# Mutating a minibinder against a fish C-type lectin domain

Our target is a C-type lectin domain-containing protein from Percomorphaceae.

Target sequence: MDTSEDHKSLKKKGSEHCLVGLDDPTPNVKVPRIEKTWEEALEHCRGNHGDLTSLLSETGNLLVQREIQDPTFTQQVWVGLRFLGDTWLWANGDPLEFQAWNQTGDPDQQCPVQKRCGALTKQGEWENRDCQEKLNFICNEIR

Starting binder: QNPSEEQKKQMKEQKDYAKAALYAYEISKEKGRKELAEKLLTSLKKVYKIALEMGVFIFDPELKKKMLEVINQ

Here is the predicted structure of the unmutated complex.
Amino acid sequence: MDTSEDHKSLKKKGSEHCLVGLDDPTPNVKVPRIEKTWEEALEHCRGNHGDLTSLLSETGNLLVQREIQDPTFTQQVWVGLRFLGDTWLWANGDPLEFQAWNQTGDPDQQCPVQKRCGALTKQGEWENRDCQEKLNFICNEIR
Amino acid sequence: QNPSEEQKKQMKEQKDYAKAALYAYEISKEKGRKELAEKLLTSLKKVYKIALEMGVFIFDPELKKKMLEVINQ
């Protein structure tokens, strides 16, 4: 069934009145003030908030990057990136289309043997890291 | 005979991988991601054998049960 929408509306985005920036939504995420391994972080998020955060767009990546800048947080924070089944994936099942891997040239990043979990740096790039490392982490909020 | 710190780390890595792969497998099935689910099932069968040989399930029999339920369907 194909429904047609009314495309004759003259609605414009708020370009005539630039309200973006003043009312920019904060991301619906939380960075708990505790350090955990990737697996422990996943369990914490699922027990308290929702899931380890997926980063699905440049905008989403930047918003989350802003939330981890507190100097008391670790230099990298866990996100939902995990290498499983010979591929990187988001633990919550979100599609992995947007990517922000750092440009180290490390061939192990594409097919890692040991560093099979992904973290966001304060610079906004992704790194693969040892899943047993204890880092701060970021959860999606259910509420 | 006593496991080294490296052996303990590798056992934990296999345990954690298996738990993550089980969950990802179930999500892949729910979301209709058949190719990913097949890759995860293949990986679970390999990890099960490694984990059994390493003695991982001695300390986590529930993980063994969950993996067998998935692998044997």
């Amino acid at each position: 069934m194909d429904t047609s929408e009314d495309h004759k509306s003259l609605k414009k985005k708020g370009s005539e009145h630039c309200l973006v920036g003043l009312d920019d939504p904060t991301p619906n995420v939380k960075v708990p003030r505790i350090e955990k391994t990737w697996e422990e972080a996943l369990e914490h998020c699922r027990g308290n908030h929702g899931d380890l955060t997926s980063l699905l767009s440049e905008t989403g990546n930047l918003l989350v990057q802003r939330e981890i800048q507190d100097p008391t947080f670790t230099q990298q924070v866990w996100v939902g990136l995990r290498f499983l089944g010979d591929t990187w994936l988001w633990a919550n099942g979100d599609p992995l289309e947007f990517q922000a891997w750092n440009q180290t040239g490390d061939p192990d990043q594409q097919c890692p043997v040991q560093k099979r979990c992904g973290a966001l740096t304060k610079q906004g790039e992704w790194e693969n890291r040892d899943c047993q490392e204890k880092l701060n982490f970021i959860c999606n909020e259910i509420r | 005979q006593n496991p080294s710190e490296e052996q303990k780390k590798q056992m934990k890595e296999q345990k954690d991988y298996a738990k993550a792969a089980l969950y990802a497998y179930e999500i892949s099935k729910e979301k209709g991601r058949k190719e990913l689910a097949e890759k995860l099932l293949t990986s679970l069968k390999k990890v099960y054998k490694i984990a059994l040989e390493m003695g991982v399930f001695i300390f986590d029999p529930e993980l063994k049960k969950k993996m067998l339920e998935v692998i044997n369907q």

Every structure and every change in binding we discuss is a computer prediction, untested at the bench.

## Trial 1: Lys31→Tyr

We begin in the binder's first helix, where Lys31 hydrogen-bonds to the backbone of target Asn92 and rests against Gly93. We replace it with tyrosine, and predicted binding is severely impaired. The variant has no reliable docking position. Perhaps a stiff ring cannot reach this loop as a flexible lysine does. We keep the starting design.

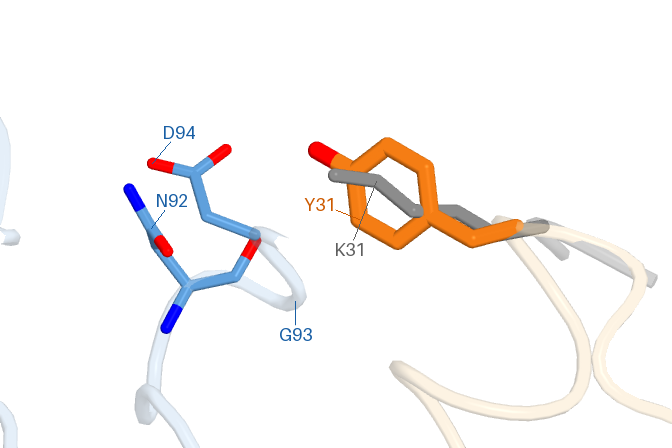
Lys31→Tyr, overlaid on the earlier pose near Asn92, Gly93 and Asp94, with the old side chain gray, the new one orange and target residues blue. These views use one predicted model apiece and draw its polar contacts as dashes; the description keeps to bonds found in a majority of the models.

## Trial 2: Ala51→Leu

Ala51, in the binder's second helix, makes no lasting contact with the target. With leucine there, the modelled binder holds on about as firmly. Leucine finds no partner either, which probably explains the indifference, and alanine stays.

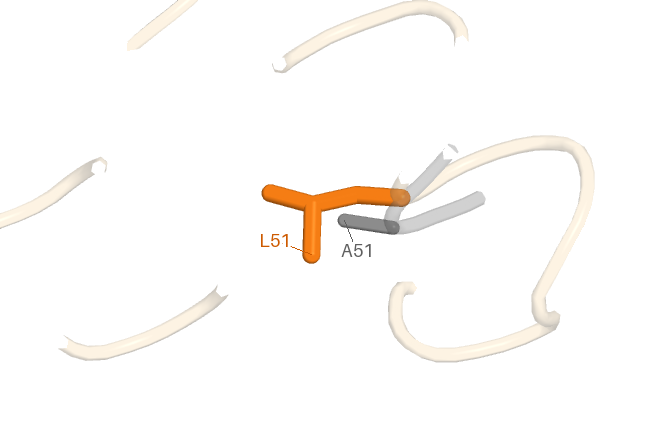
Ala51→Leu, with no target residue near enough to draw.

## Trial 3: Gln10→Glu and Ala24→Thr

In the first helix, Gln10 has no steady partner, while Ala24 just brushes target Leu84 and Leu89. The sequence containing both mutations is predicted to bind more tightly, and becomes the best design so far.

Thr24 packs against target Leu89 and Ala91 and hydrogen-bonds to the Ala91 backbone, while Glu10 stays unengaged. A small hydroxyl-bearing side chain plausibly suits this spot, although we cannot divide the credit.

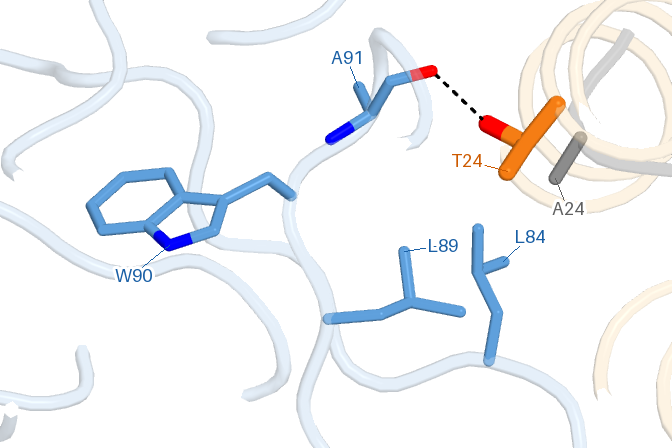
Ala24→Thr beside target Leu84, Leu89 and Ala91.

## Trial 4: Glu13→Leu

Binder Glu13, in the first helix, now only grazes target Gln132. Computed affinity after the change to leucine turns out lower. Leucine makes no better contact, and binder Lys9 loses its backbone hydrogen bond to Gln132. This polar patch may have little use for a greasy side chain, and we retain glutamate.

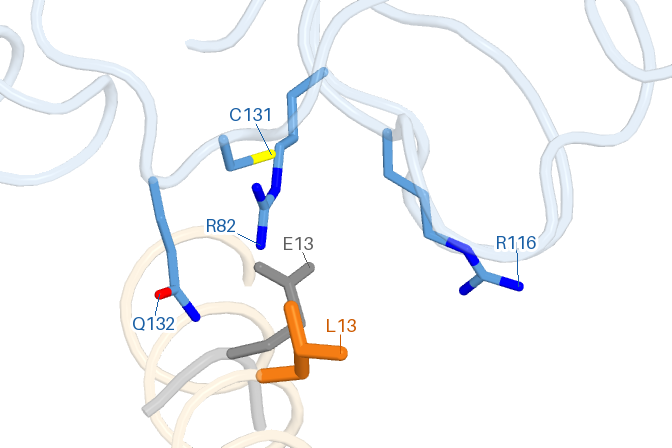
Glu13→Leu near target Arg82, Arg116 and Gln132.

## Trial 5: Lys19→His and Tyr23→Trp

Along the same helix, Lys19 leans on target Glu39. Tyr23 nestles among target Leu42, Arg46, Asp51 and Ala91, hydrogen-bonding to Asp51. Placed in the best design so far, these mutations shift predicted binding sharply downward.

His19 hardly reaches Glu39, and Trp23 keeps only Arg46. Tryptophan lacks the hydroxyl and may be too broad, but either mutation could be responsible. Both are dropped.

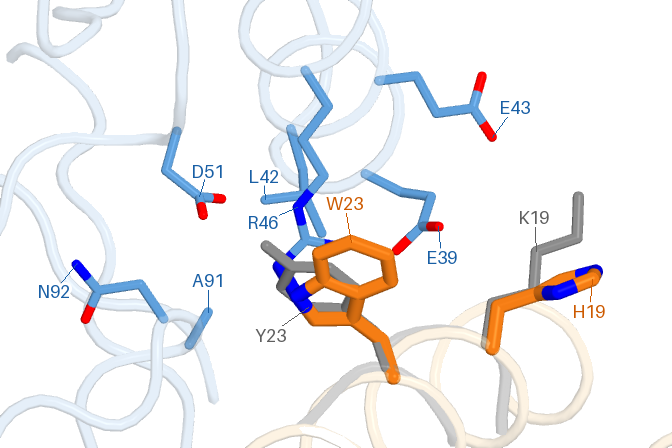
Tyr23→Trp and Lys19→His with target Glu39, Leu42, Arg46 and Asp51.

## Trial 6: Lys19→Glu

Now we change only Lys19, the binder residue lying against target Glu39. The glutamate variant looks like a weaker binder in the model. Its negative charge sits close to target Glu39 and Glu43, so repulsion is the likely reason. Lysine stays.

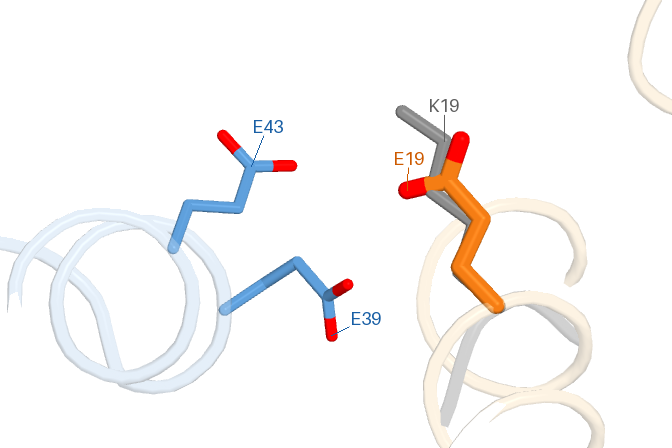
Lys19→Glu facing target Glu39 and Glu43.

## Trial 7: Lys12→Phe and Tyr23→Met

Binder Lys12 packs against target Gln132, and Tyr23 has its hydrogen bond and packing around target Asp51. We mutate both, and what follows is a large predicted loss of binding. No trustworthy pose emerges. Each mutation removes a polar group facing a polar surface, but we cannot tell which matters, and we keep neither.

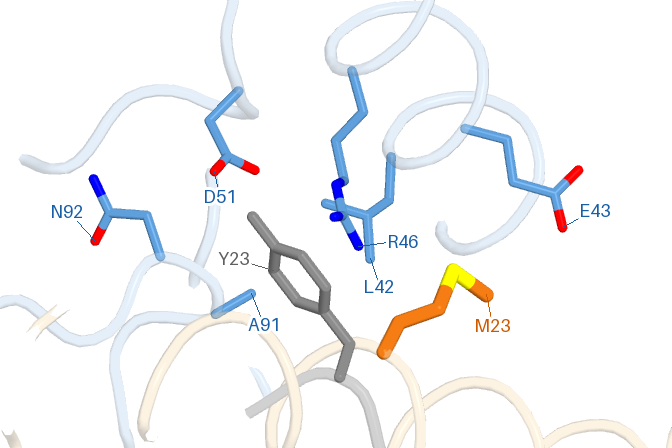
Tyr23→Met among target Leu42, Arg46, Asp51 and Ala91.

## Trial 8: Leu36→Val and Leu40→Thr

In the second helix, Leu36 touches target Leu89 and Leu40 touches target Leu84. With both shortened, the binder is expected to hold the target about as firmly. Val36 still meets Leu89, while Thr40 only skims the two target leucines. Binder Thr24 shifts onto Leu84, and Arg33 gains a salt bridge to target Asp94, which may compensate. The binder keeps its leucines.

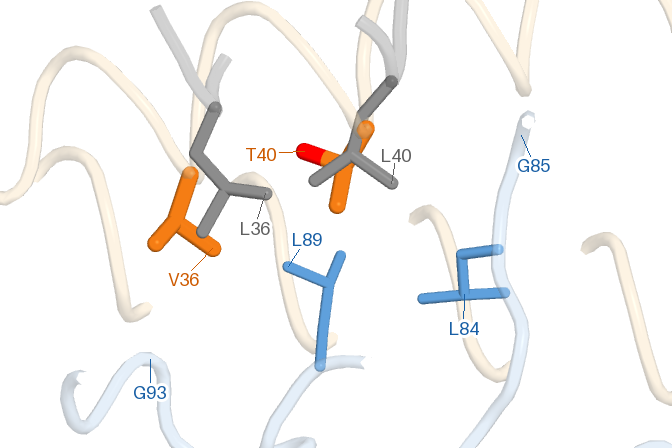
Leu36→Val and Leu40→Thr opposite target Leu84 and Leu89.

## Trial 9: Lys9→Tyr

Early in the first helix, Lys9 forms a salt bridge with target Asp130 and a backbone hydrogen bond to Gln132. The sequence containing tyrosine is predicted to bind more tightly, so we carry it forward. Tyr9 hydrogen-bonds to Asp130, preserves the backbone bond, and packs against both residues. The ring's added surface apparently outweighs the lost charge pair.

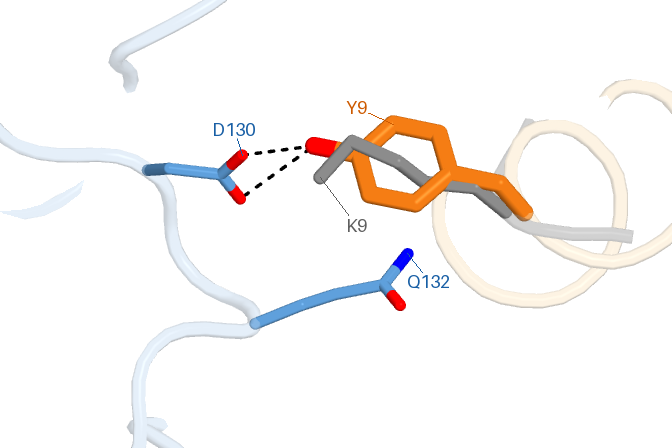
Lys9→Tyr beside target Asp130 and Gln132.

## Trial 10: Ser43→Ala

Binder Ser43, in the second helix, lightly touches target Gly85. Computed affinity with alanine turns out higher, and this is now the best design so far. Ala43 makes the same faint contact, while binder Lys39 picks up target Thr87. The contacts hardly explain the gain, though alanine's preference for helices may help.

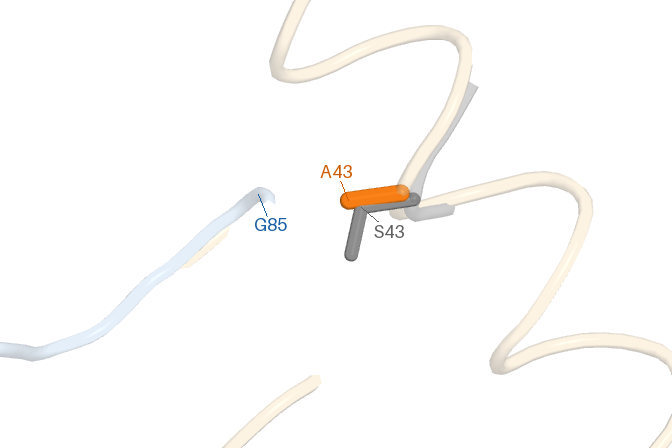
Ser43→Ala next to target Gly85.

## Trial 11: Tyr17→Trp and Leu40→Phe

Binder Tyr17 and Leu40 meet target Leu84 from different helices, and Tyr17 also hydrogen-bonds to the Gly85 backbone. Enlarging both shifts predicted binding steeply downward, leaving no dependable pose. Crowding around Leu84 is one possible cause, and we discard the pair.

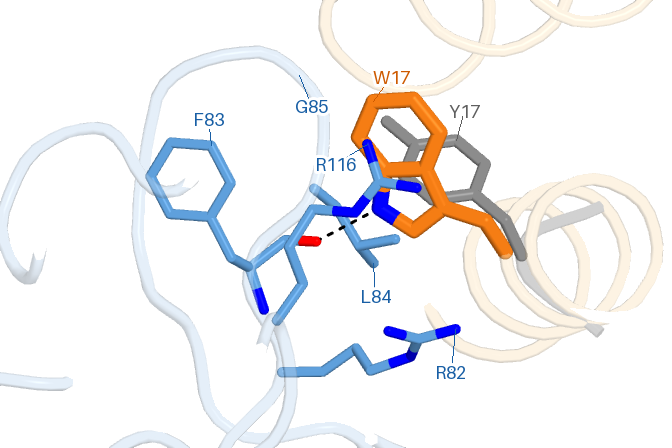
Tyr17→Trp near target Arg82, Leu84 and Gly85.

## Trial 12: Tyr9→Gln and Lys19→Arg

Binder Tyr9 engages target Asp130 and Gln132, while Lys19 touches target Glu39 and now forms a salt bridge with Glu43. The double mutant is modelled as a much weaker binder. Gln9 scarcely meets Gln132, and Arg19 has no stable partner despite its positive charge. Either loss could matter, and neither mutation is kept.

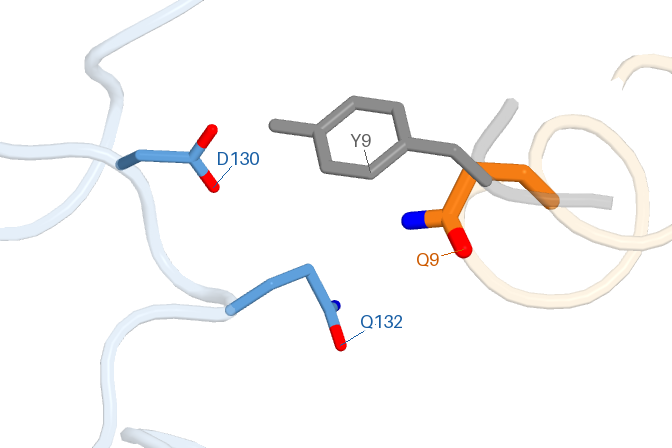
Tyr9→Gln with target Asp130 and Gln132.

## Trial 13: Thr24→Tyr

Binder Thr24 sits against target Ala91, hydrogen-bonded to its backbone. We swap in tyrosine, and predicted binding suffers badly.

Tyr24 actually keeps that bond, adds one to target Arg46, and packs against Leu84, Ala91 and Gly93. But look at its neighbors: binder Lys19, Ala20 and Tyr23 lose target Glu43, Trp38 and Leu42, respectively. The ring may wedge the helices apart. Threonine stays.

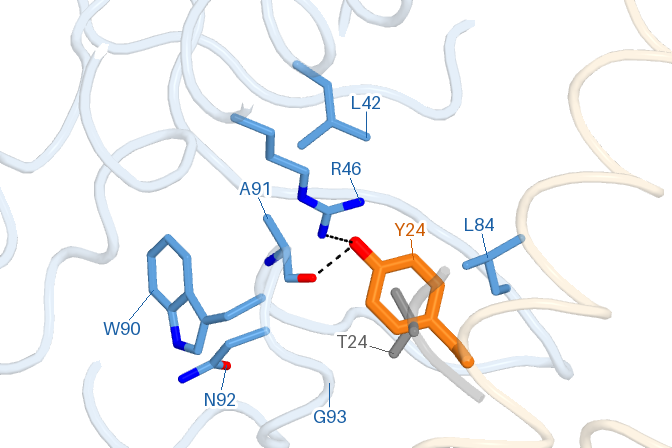
Thr24→Tyr among target Arg46, Leu84, Ala91 and Gly93.

## Trial 14: Asp16→His

Asp16, in the binder's first helix, lies against target Glu39. With histidine, the modelled binder holds the target far less firmly. His16 touches the same residue, so the contacts leave this result unexplained. We retain aspartate.

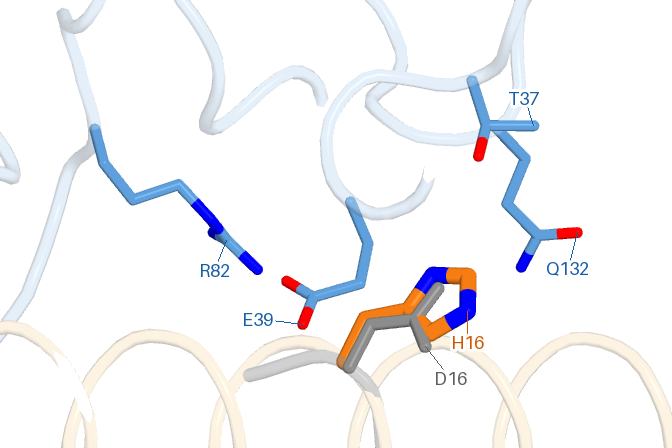
Asp16→His near target Glu39, Arg82 and Gln132.

## Trial 15: Tyr9→Ile and Tyr17→Asn

Here we replace two binder tyrosines, Tyr9 at target Asp130 and Gln132, and Tyr17 at target Leu84 and Gly85. This sequence is predicted to bind much more loosely. Ile9 is left without a partner, and Asn17 trades the old contacts for a hydrogen bond to target Arg82. Lost ring packing at either site could be the cause, and both tyrosines remain.

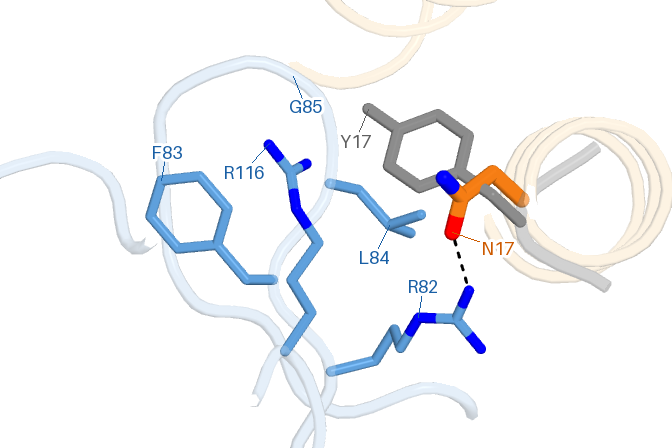
Tyr17→Asn beside target Arg82, Leu84 and Gly85.

## Trial 16: Lys31→Glu and Ala43→Met

Binder Lys31 bonds to the backbone of target Asn92 and now pairs with Asp94, while Ala43 grazes target Gly85. Computed affinity after both mutations turns out far lower.

Glu31 loses the hydrogen bond and salt bridge. Met43 reaches target Leu84 and Gly85, but binder Ala20 and Leu40 come off Leu84. Charge reversal and crowding are both plausible, and we drop the pair.

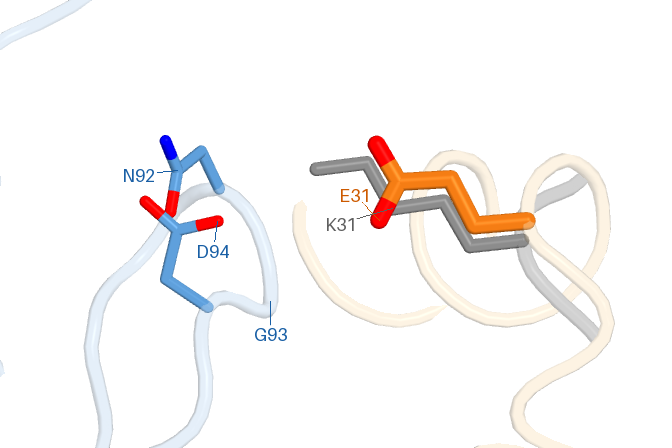
Lys31→Glu near target Asn92, Gly93 and Asp94.

## Trial 17: Lys12→Glu and Ala20→Val

In the first helix, Lys12 rests on target Gln132, and Ala20 fits against target Trp38 and Leu84. Together, the mutations shift predicted binding strongly for the worse. Glu12 disengages, Val20 keeps only Trp38, and binder Tyr9 loses its backbone bond to Gln132. The new charge may be unwelcome, or valine too bulky. Neither is carried forward.

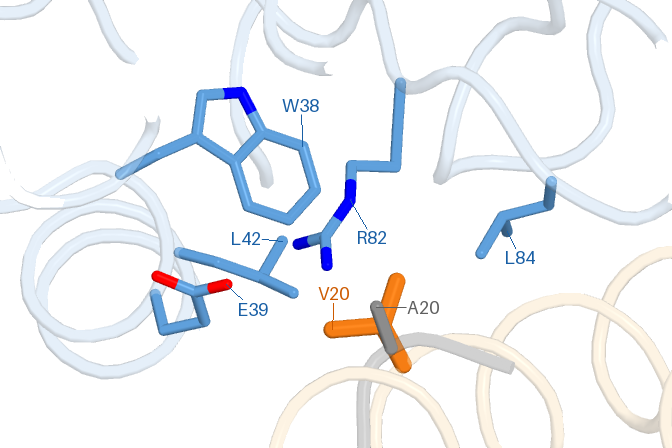
Ala20→Val among target Trp38, Leu42 and Leu84.

## Trial 18: Tyr9→Ile

We return to binder Tyr9, with its packing and hydrogen bonds at target Asp130 and Gln132, and change it alone. The isoleucine variant appears a far weaker binder in the model. Ile9 makes no steady contact, presumably lacking both the reach and the polar tip. This mutation is enough for a large loss, so trial 15 says little about Asn17. Tyrosine stays.

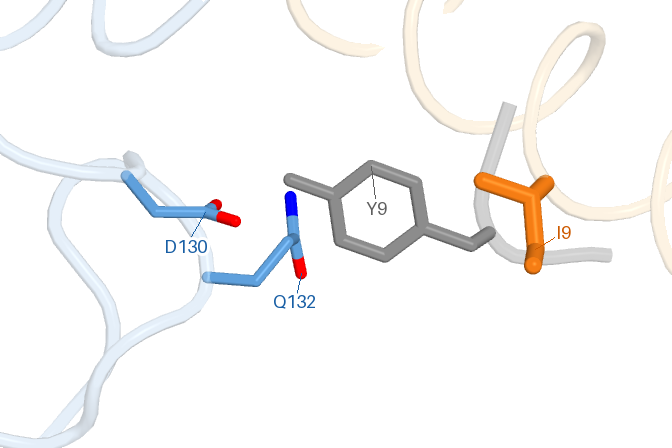
Tyr9→Ile beside target Asp130 and Gln132.

## The final design

The best design overall comes from trial 10 and carries Lys9→Tyr, Gln10→Glu, Ala24→Thr and Ser43→Ala. Its interface is modelled with confidence, and it is predicted to bind far better than the starting design.

Final binder: QNPSEEQKYEMKEQKDYAKAALYTYEISKEKGRKELAEKLLTALKKVYKIALEMGVFIFDPELKKKMLEVINQ

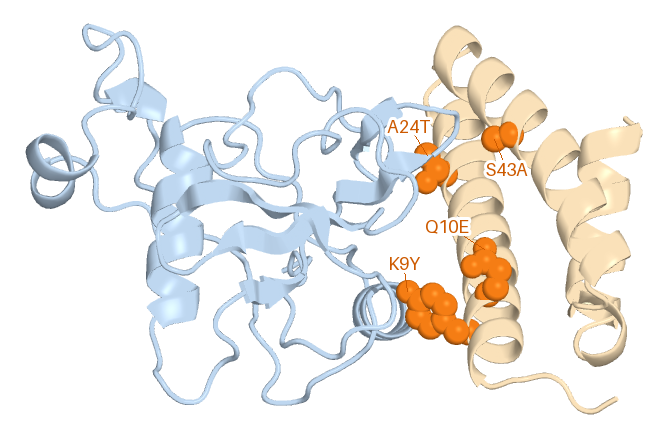
The final complex, with the target pale blue, the binder pale orange and the mutated side chains as orange spheres.

## What this target wants

The predictions favor a binder whose first helix carries most of the interface. At binder position 9, they favor tyrosine, which both packs and hydrogen-bonds at target Asp130 and Gln132. They favor lysine at 19, facing target Glu39 and Glu43, and at 31, facing target Asn92 and Asp94. Position 24 seems to suit a small polar residue that bonds to the target's Ala91 backbone. Glu13, Asp16 and Ala43 are preferred too, for less obvious reasons.

Binder Lys12, Tyr17, Ala20 and Tyr23 also look worth keeping, although we only changed them in pairs. Positions 36 and 40 tolerate smaller side chains, and 51 accepts leucine.

The predictions argue against negative charge at 19, rings at 24 or 31, histidine at 16, and aliphatic replacements at 9 or 13. They also caution against judging a side chain by its own contacts, because a residue can gain partners while its neighbors lose theirs.